# Shaping a nanobody against a SUF system protein

The target is an FeS assembly SUF system protein from Bacteroidota. Its binding site combines an exposed strand edge, a hydrophobic patch and flanking helices rich in acidic residues.

Target sequence: MTTQNTFLQVEEDIIKMLKTVYDPEIPVNIYDLGLIYDVDVQDNGKVLITMTLTAPNCPAADFIFEDVKMRVEAVKAVKECEIKLTFEPEWHRDMMSEEAKLELGFL

Starting nanobody (VHH): QLQLVETGGGLVKPGGSLRLSCVVSGFPIGYFHMAWVRQAPGKELEWVSSISRGGRKIYYEDSVKGRFTISTDNAKNTLYLQMSSLKPEDTAVYYCARGLINTRFGGLDHWGQGTQVTVSS

Backbone model:
Amino acid sequence: MTTQNTFLQVEEDIIKMLKTVYDPEIPVNIYDLGLIYDVDVQDNGKVLITMTLTAPNCPAADFIFEDVKMRVEAVKAVKECEIKLTFEPEWHRDMMSEEAKLELGFL
Amino acid sequence: QLQLVETGGGLVKPGGSLRLSCVVSGFPIGYFHMAWVRQAPGKELEWVSSISRGGRKIYYEDSVKGRFTISTDNAKNTLYLQMSSLKPEDTAVYYCARGLINTRFGGLDHWGQGTQVTVSS
Repeated sequence: MTTQNTFLQVEEDIIKMLKTVYDPEIPVNIYDLGLIYDVDVQDNGKVLITMTLTAPNCPAADFIFEDVKMRVEAVKAVKECEIKLTFEPEWHRDMMSEEAKLELGFL
Repeated sequence: QLQLVETGGGLVKPGGSLRLSCVVSGFPIGYFHMAWVRQAPGKELEWVSSISRGGRKIYYEDSVKGRFTISTDNAKNTLYLQMSSLKPEDTAVYYCARGLINTRFGGLDHWGQGTQVTVSS
């Protein structure tokens, strides 16, 4: 299925890029932290990323959002990345991958 | 010790209904993207439906829209797929899977063993 394969490849490439983005104070990338809630890849090359932060007043928020936008827009077929911040649901440490929990000492 | 266990598969006639269950242990299902994926004999995996963390968004593959309903019961830590108006082409092993983000196949990191659904006269 050509159309479905194209979306799968773009999604995989976006995930790879998200794994390169960090909160400056946390030694785990934002994908494994569970900060990315949704990735919506649209037909027109626009990507909407719905994400959260570990706390609502995170001082690194603008840095993280700019880094996400830059890295996702570097993916072939992506023309524009838009970020939507949400705190519903509120982030919880149990949303992290097992690798992240281990790295941060929760396992 | 994450575990996803599918049940509810079986043999059903065309037009019939089945409800699949996936009982999860080791993580709260409401904190993750949960998906149903199927594989027919000799075919590639096909994403069927997904529900994002907290039930934020629900998605269906086009051929099952209006016939299948995904849902969760967070108190029982269980994911469901209600299937109705079943067709022979729905015959497949159905897998429950988990992901960190709401994408189709990308990022599904834990899978159940699957349950067989057979739609046949």

All structures and binding outcomes here are computed predictions, not assay measurements. Numbering is sequential along each chain and follows no antibody scheme.

The target's strand runs from Y37 to D40, beside a patch formed by I15, Y31 and I36. The binder's CDR3 loop covers this patch and reaches target E11, CDR2 sits near target D38, and CDR1 rests on target H92, D94 and M95. Each mutant is built from and compared with the reference, meaning the best design so far.

## The loops around the strand edge

The mutation G30N, in CDR1, leaves predicted binding about the same. Neither glycine nor asparagine holds a steady contact with the target, and the starting design remains the reference.

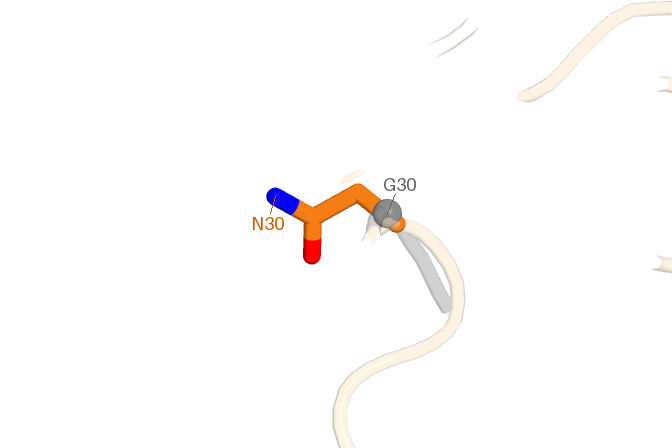
G30N has no target residue near enough to draw; close-ups show the old side chain in gray, the new one in orange and target residues in blue. These views use one predicted model apiece and draw its polar contacts as dashes; the text counts only contacts that most of the models share.

With R56I+I101V, predicted binding is essentially unchanged, and the pair is not kept. In CDR2, isoleucine rests against target E88 but gives up arginine's salt bridge to target D38, which binder K57 takes over. In CDR3, the shorter valine trades contact with target I15 for D38. The two mutations could each be neutral, or they could offset one another.

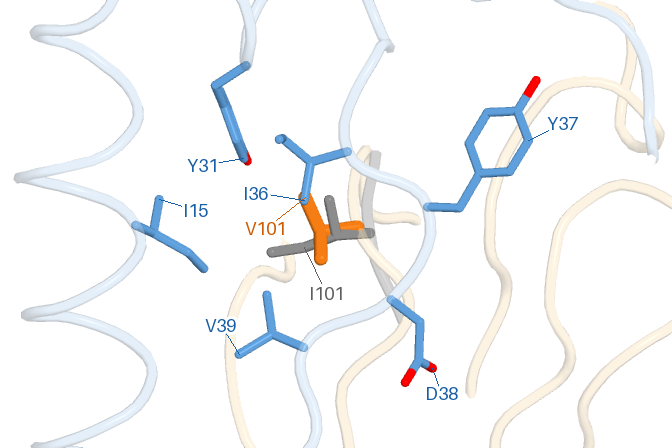
I101V beside target I15, Y31 and I36 through V39.

K57S+N102E makes predicted binding much weaker. Binder K57, in CDR2, only grazes target D38, and serine finds no lasting partner. In CDR3, N102 hydrogen bonds to target D38 and pairs its backbone with Y37, whereas glutamate loses both bonds and lies near the acidic target E11. Binder T103 and R104 also lose hold of E11. Charge repulsion may contribute, though this mutant cannot separate the two mutations.

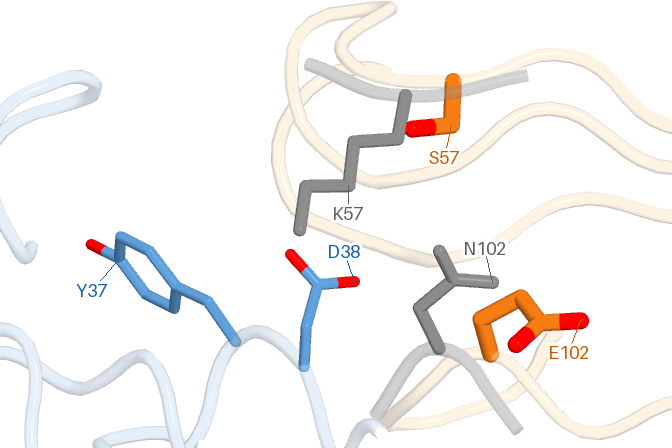
N102E and K57S with target Y37 and D38.

Predicted binding is also far weaker for F32P+R56S+G107R+H110V. In the reference, binder F32 lies against target D94 and M95, R56 pairs with target D38, and G107 and H110 in CDR3 only brush the surface. The mutant cannot be placed reliably on the target, so its contacts are unknown. Adding a proline and removing a glycine could both restrict loop shape.

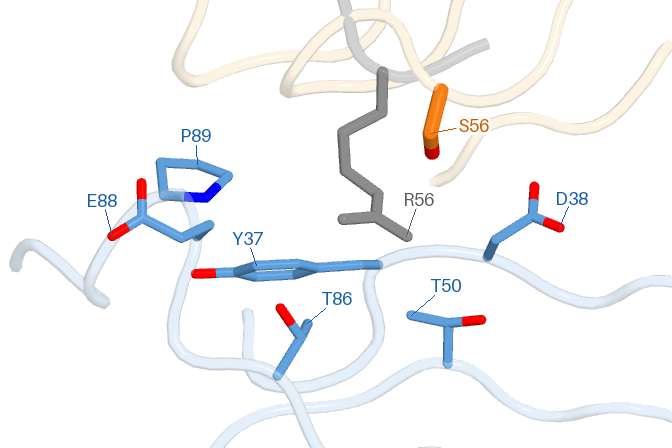
R56S with nearby target residues, including Y37, D38, E88 and P89.

F32Y+I58K+N102G+T103L weakens predicted binding sharply. Tyrosine adds hydrogen bonds to target K101 and the backbone of D94 and M96, while position 58, in CDR2, stays out of contact. Glycine pairs with the backbone of target Y37 and V39 but has no side chain to bond with D38. Leucine extends from target E11 to I15 and V39, as binder I101 loses I15. The new contacts apparently fail to repay the losses, or perhaps the cost of a more flexible CDR3.

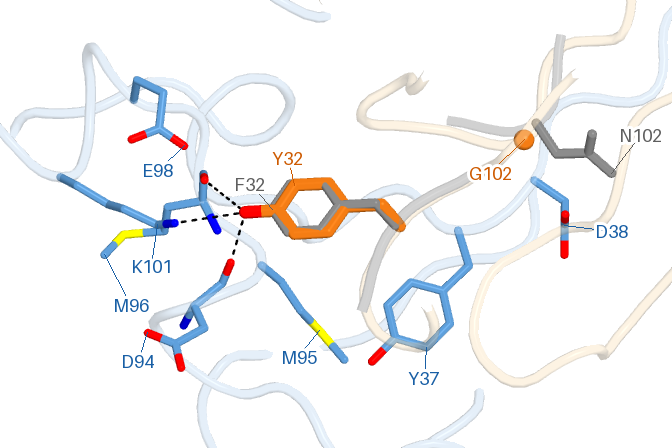
F32Y and N102G with target residues including Y37, D38, D94, M96 and K101.

## CDR3 and the hydrophobic patch

I101V alone gives stronger predicted binding and becomes the reference. Valine keeps isoleucine's branched, hydrophobic character with one carbon fewer. It still touches target Y31, I36 and V39, and exchanges I15 for D38. Next door, binder N102 gains a backbone hydrogen bond with target V39, suggesting that the smaller side chain lets the loop settle along the strand. Framework residues E44 and W47 also gain bonds to target N5 and Q4. In hindsight, R56I probably cancels this benefit in the earlier pair.

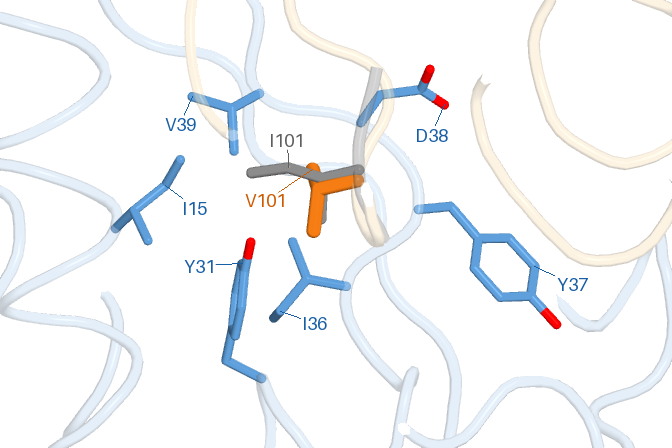
I101V among target I15, Y31, I36, Y37, D38 and V39.

Against this new reference, K57S+T103H has weaker predicted binding. Serine replaces lysine's salt bridge to target D38 with a hydrogen bond, and histidine keeps threonine's contact with target E11 while swapping V39 for I15. Losing a positive charge beside an acidic strand is a plausible cost, but the whole binder also shifts, so the cause is uncertain.

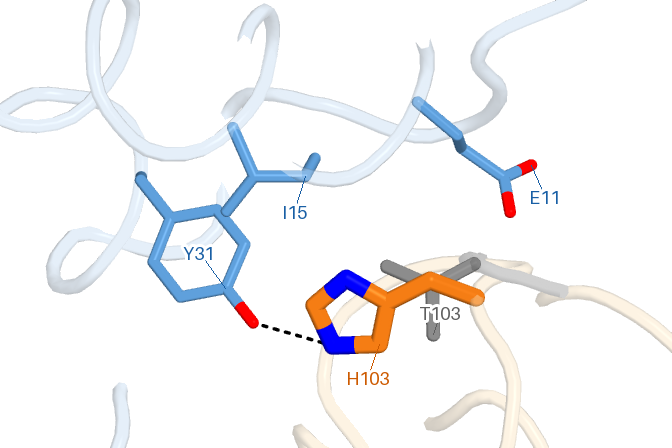
T103H near target E11, I15 and Y31, with the old binder laid onto the new pose.

N102E by itself weakens predicted binding. The backbone still pairs with target Y37 and V39, but the hydrogen bond to D38 disappears. Asparagine's amide can donate a hydrogen bond to aspartate, and a charged glutamate cannot. That likely makes glutamate a poor fit while this position faces target D38.

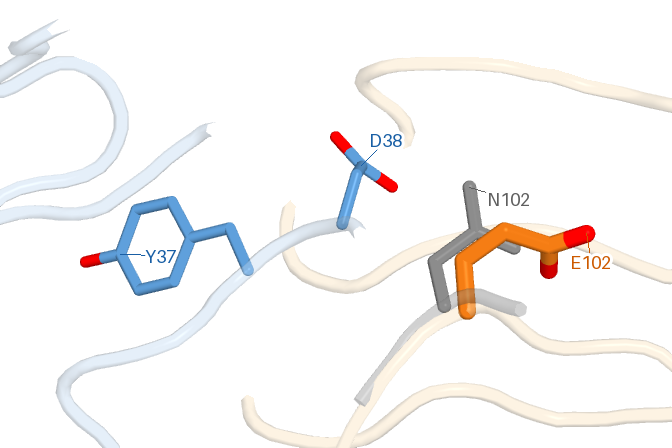
N102E next to target Y37 and D38.

## The flanking helices

For Y31S+K57N+R98Y+G106W, predicted binding is much weaker. Binder Y31 lays its ring across target H92, D94 and M95, a surface that serine hardly reaches. K57N reduces the salt bridge with target D38 to a hydrogen bond, and R98Y, in CDR3, removes the one with target E98. Tryptophan at 106 adds packing against target L8, E12, I15 and Y31, but the combination seems to give up more than it gains.

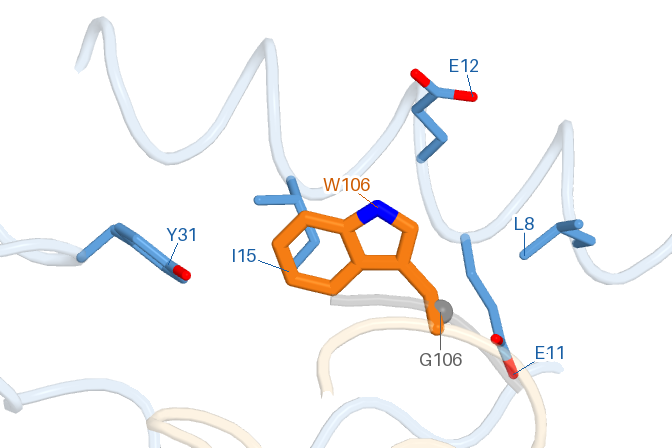
G106W with target L8, E11, E12, I15 and Y31.

Y31W+R104T brings a large drop in predicted binding. Tryptophan touches the same target residues as tyrosine, namely H92, D94 and M95. In CDR3, position 104 loses its backbone hydrogen bond to target E11, and threonine lies against E12 instead. The binder shifts and sheds framework contacts through L2, E44 and W47. The bulkier ring, the lost positive charge or both could be responsible.

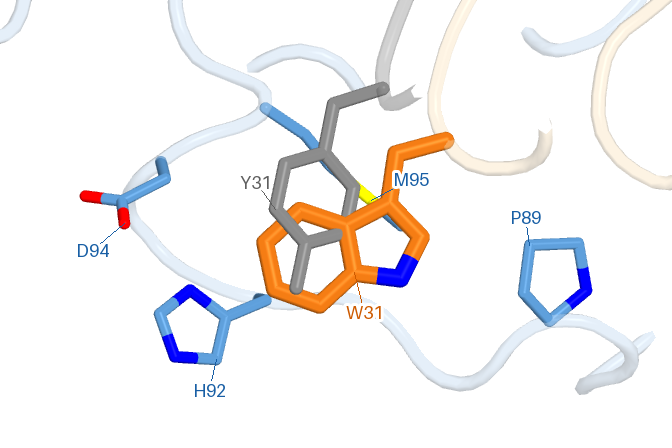
Y31W beside target P89, H92, D94 and M95.

G30N, now on the reference carrying V101, makes predicted binding weaker. Neither residue has a stable target partner, so the contacts do not explain the result.

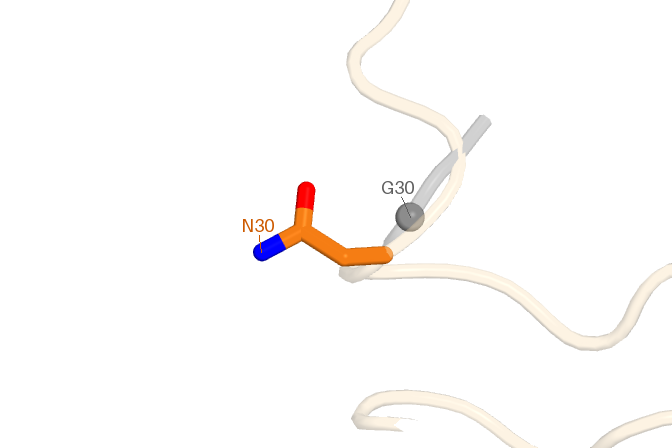
G30N, with no target residue close enough to be drawn.

Predicted binding is weaker with G107A as well. Glycine's backbone hydrogen bonds to target E12, while alanine loses that bond and only skims target Y31. In this arrangement, even a methyl group may be enough to nudge CDR3 away from the helix.

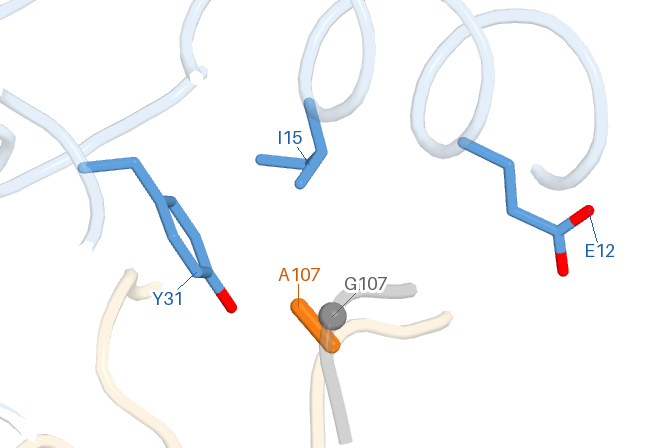
G107A near target E12, I15 and Y31.

L100G also yields weaker predicted binding. This CDR3 leucine nestles against target Y31 and S97, whereas glycine makes only glancing contact with Y31 and I36. Removing the side chain probably costs hydrophobic packing and loosens the loop. The reference still carries only I101V.

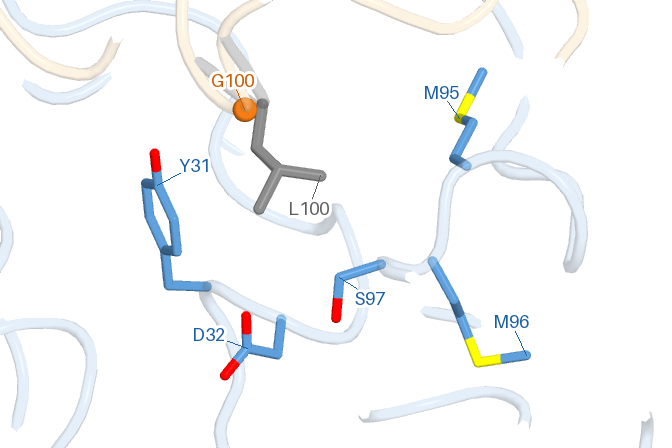
L100G with target Y31, D32, M95, M96 and S97.

## Across the strand and the N-terminal helix

R56I+N102E+T103H+G107A makes predicted binding stronger, and all four mutations enter the reference. The binder shifts on the target. Isoleucine at 56 meets target Y37 and T50, where the previous reference's arginine has no steady contact. Residue 102 leaves the strand, and its glutamate lies against target E11 and I15 and hydrogen bonds to target Y31, despite E11's like charge. Histidine at 103 replaces threonine's packing against target E11 and V39 with hydrogen bonds to E11 and contact with F7. Alanine at 107 gives up the bond to target E12, while binder S52 and R53 gain contacts in and around the strand.

N102E and G107A each weaken predicted binding alone, and the other two appear in pairs that bring no gain. Together they seem to support a different arrangement, in which glutamate has a tyrosine hydroxyl as its hydrogen bond donor. No single mutation can take the credit.

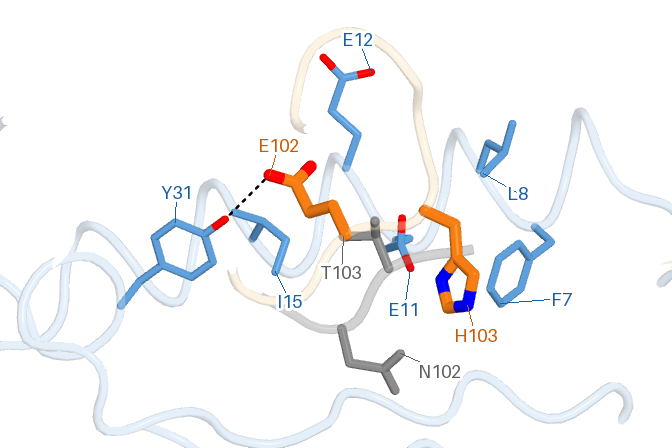
N102E and T103H near target F7, E11, I15 and Y31, with the old binder laid onto the new pose.

With L100G+E102G, predicted binding becomes far weaker. Position 100 loses its packing against target Y31 and S97, keeping only a faint touch on Y31. Position 102 loses its hydrogen bond to that same tyrosine and its contacts with target E11 and I15, and just brushes D38 and V39. Both mutations thus loosen the grip on target Y31, and two nearby glycines may also leave CDR3 too mobile.

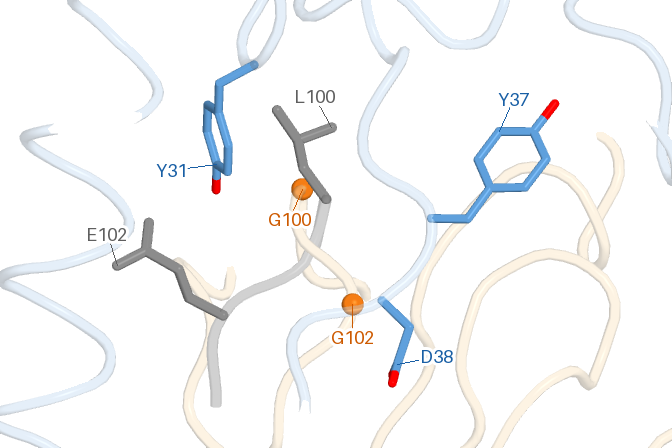
E102G and L100G near target Y31, Y37 and D38, with the old binder laid onto the new pose.

G30N+F105L strengthens predicted binding, and both mutations are kept. Position 30 only grazes target P89 before and after, and neither phenylalanine nor leucine at 105, in CDR3, holds a steady contact. Elsewhere, binder S52 gains a hydrogen bond to target D38, I56 settles against that aspartate, and V101 reaches target I15. The close approach of like charges between binder E102 and target E11 also disappears. The effect looks indirect, and neither mutation is tested alone on this reference.

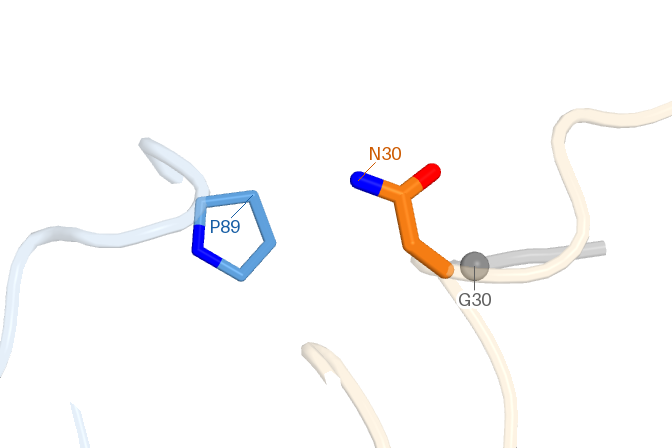
G30N beside target P89.

## The interface as a whole

This last mutant is the best design overall. It carries G30N+R56I+I101V+N102E+T103H+F105L+G107A, its interface is modelled with confidence, and its predicted binding is far stronger than that of the starting nanobody.

Final sequence: QLQLVETGGGLVKPGGSLRLSCVVSGFPINYFHMAWVRQAPGKELEWVSSISRGGIKIYYEDSVKGRFTISTDNAKNTLYLQMSSLKPEDTAVYYCARGLVEHRLGALDHWGQGTQVTVSS

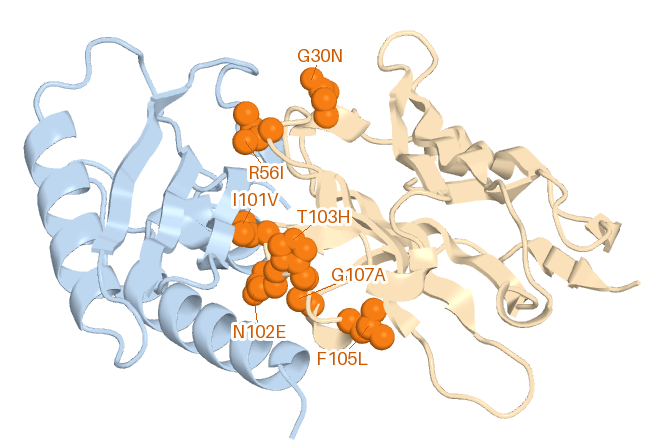
The final complex, with the target in pale blue, the binder in pale orange and side chains that differ from the start as orange spheres.

The predictions favor a hydrophobic center in CDR3, with leucine at 100 against target Y31 and S97 and a compact valine at 101 among target I15, Y31, I36 and V39. The preference at 102 depends on its surroundings. Asparagine fits when it faces target D38, while glutamate fits the shifted arrangement, where it bonds to target Y31 and binder H103 bonds to target E11.

Around that center, the favored design meets the target's acids with hydrogen bond donors and positive charges. Binder S52 and Y59 bond to target D38, K57 pairs with target D40, and R98 pairs with target E98. Binder R53 holds the target backbone at I36 and M95, I56 supplies packing at target T50, and the binder's Y31 ring covers target H92, D94 and M95.

The predictions disfavor glycine at 100, as well as the tested combinations that put glycine at 102, replace binder Y31 or F32, or remove the charge at 57, 98 or 104. They also favor judging neighboring loop mutations together, since a side chain that fits poorly in one arrangement can find a partner in another.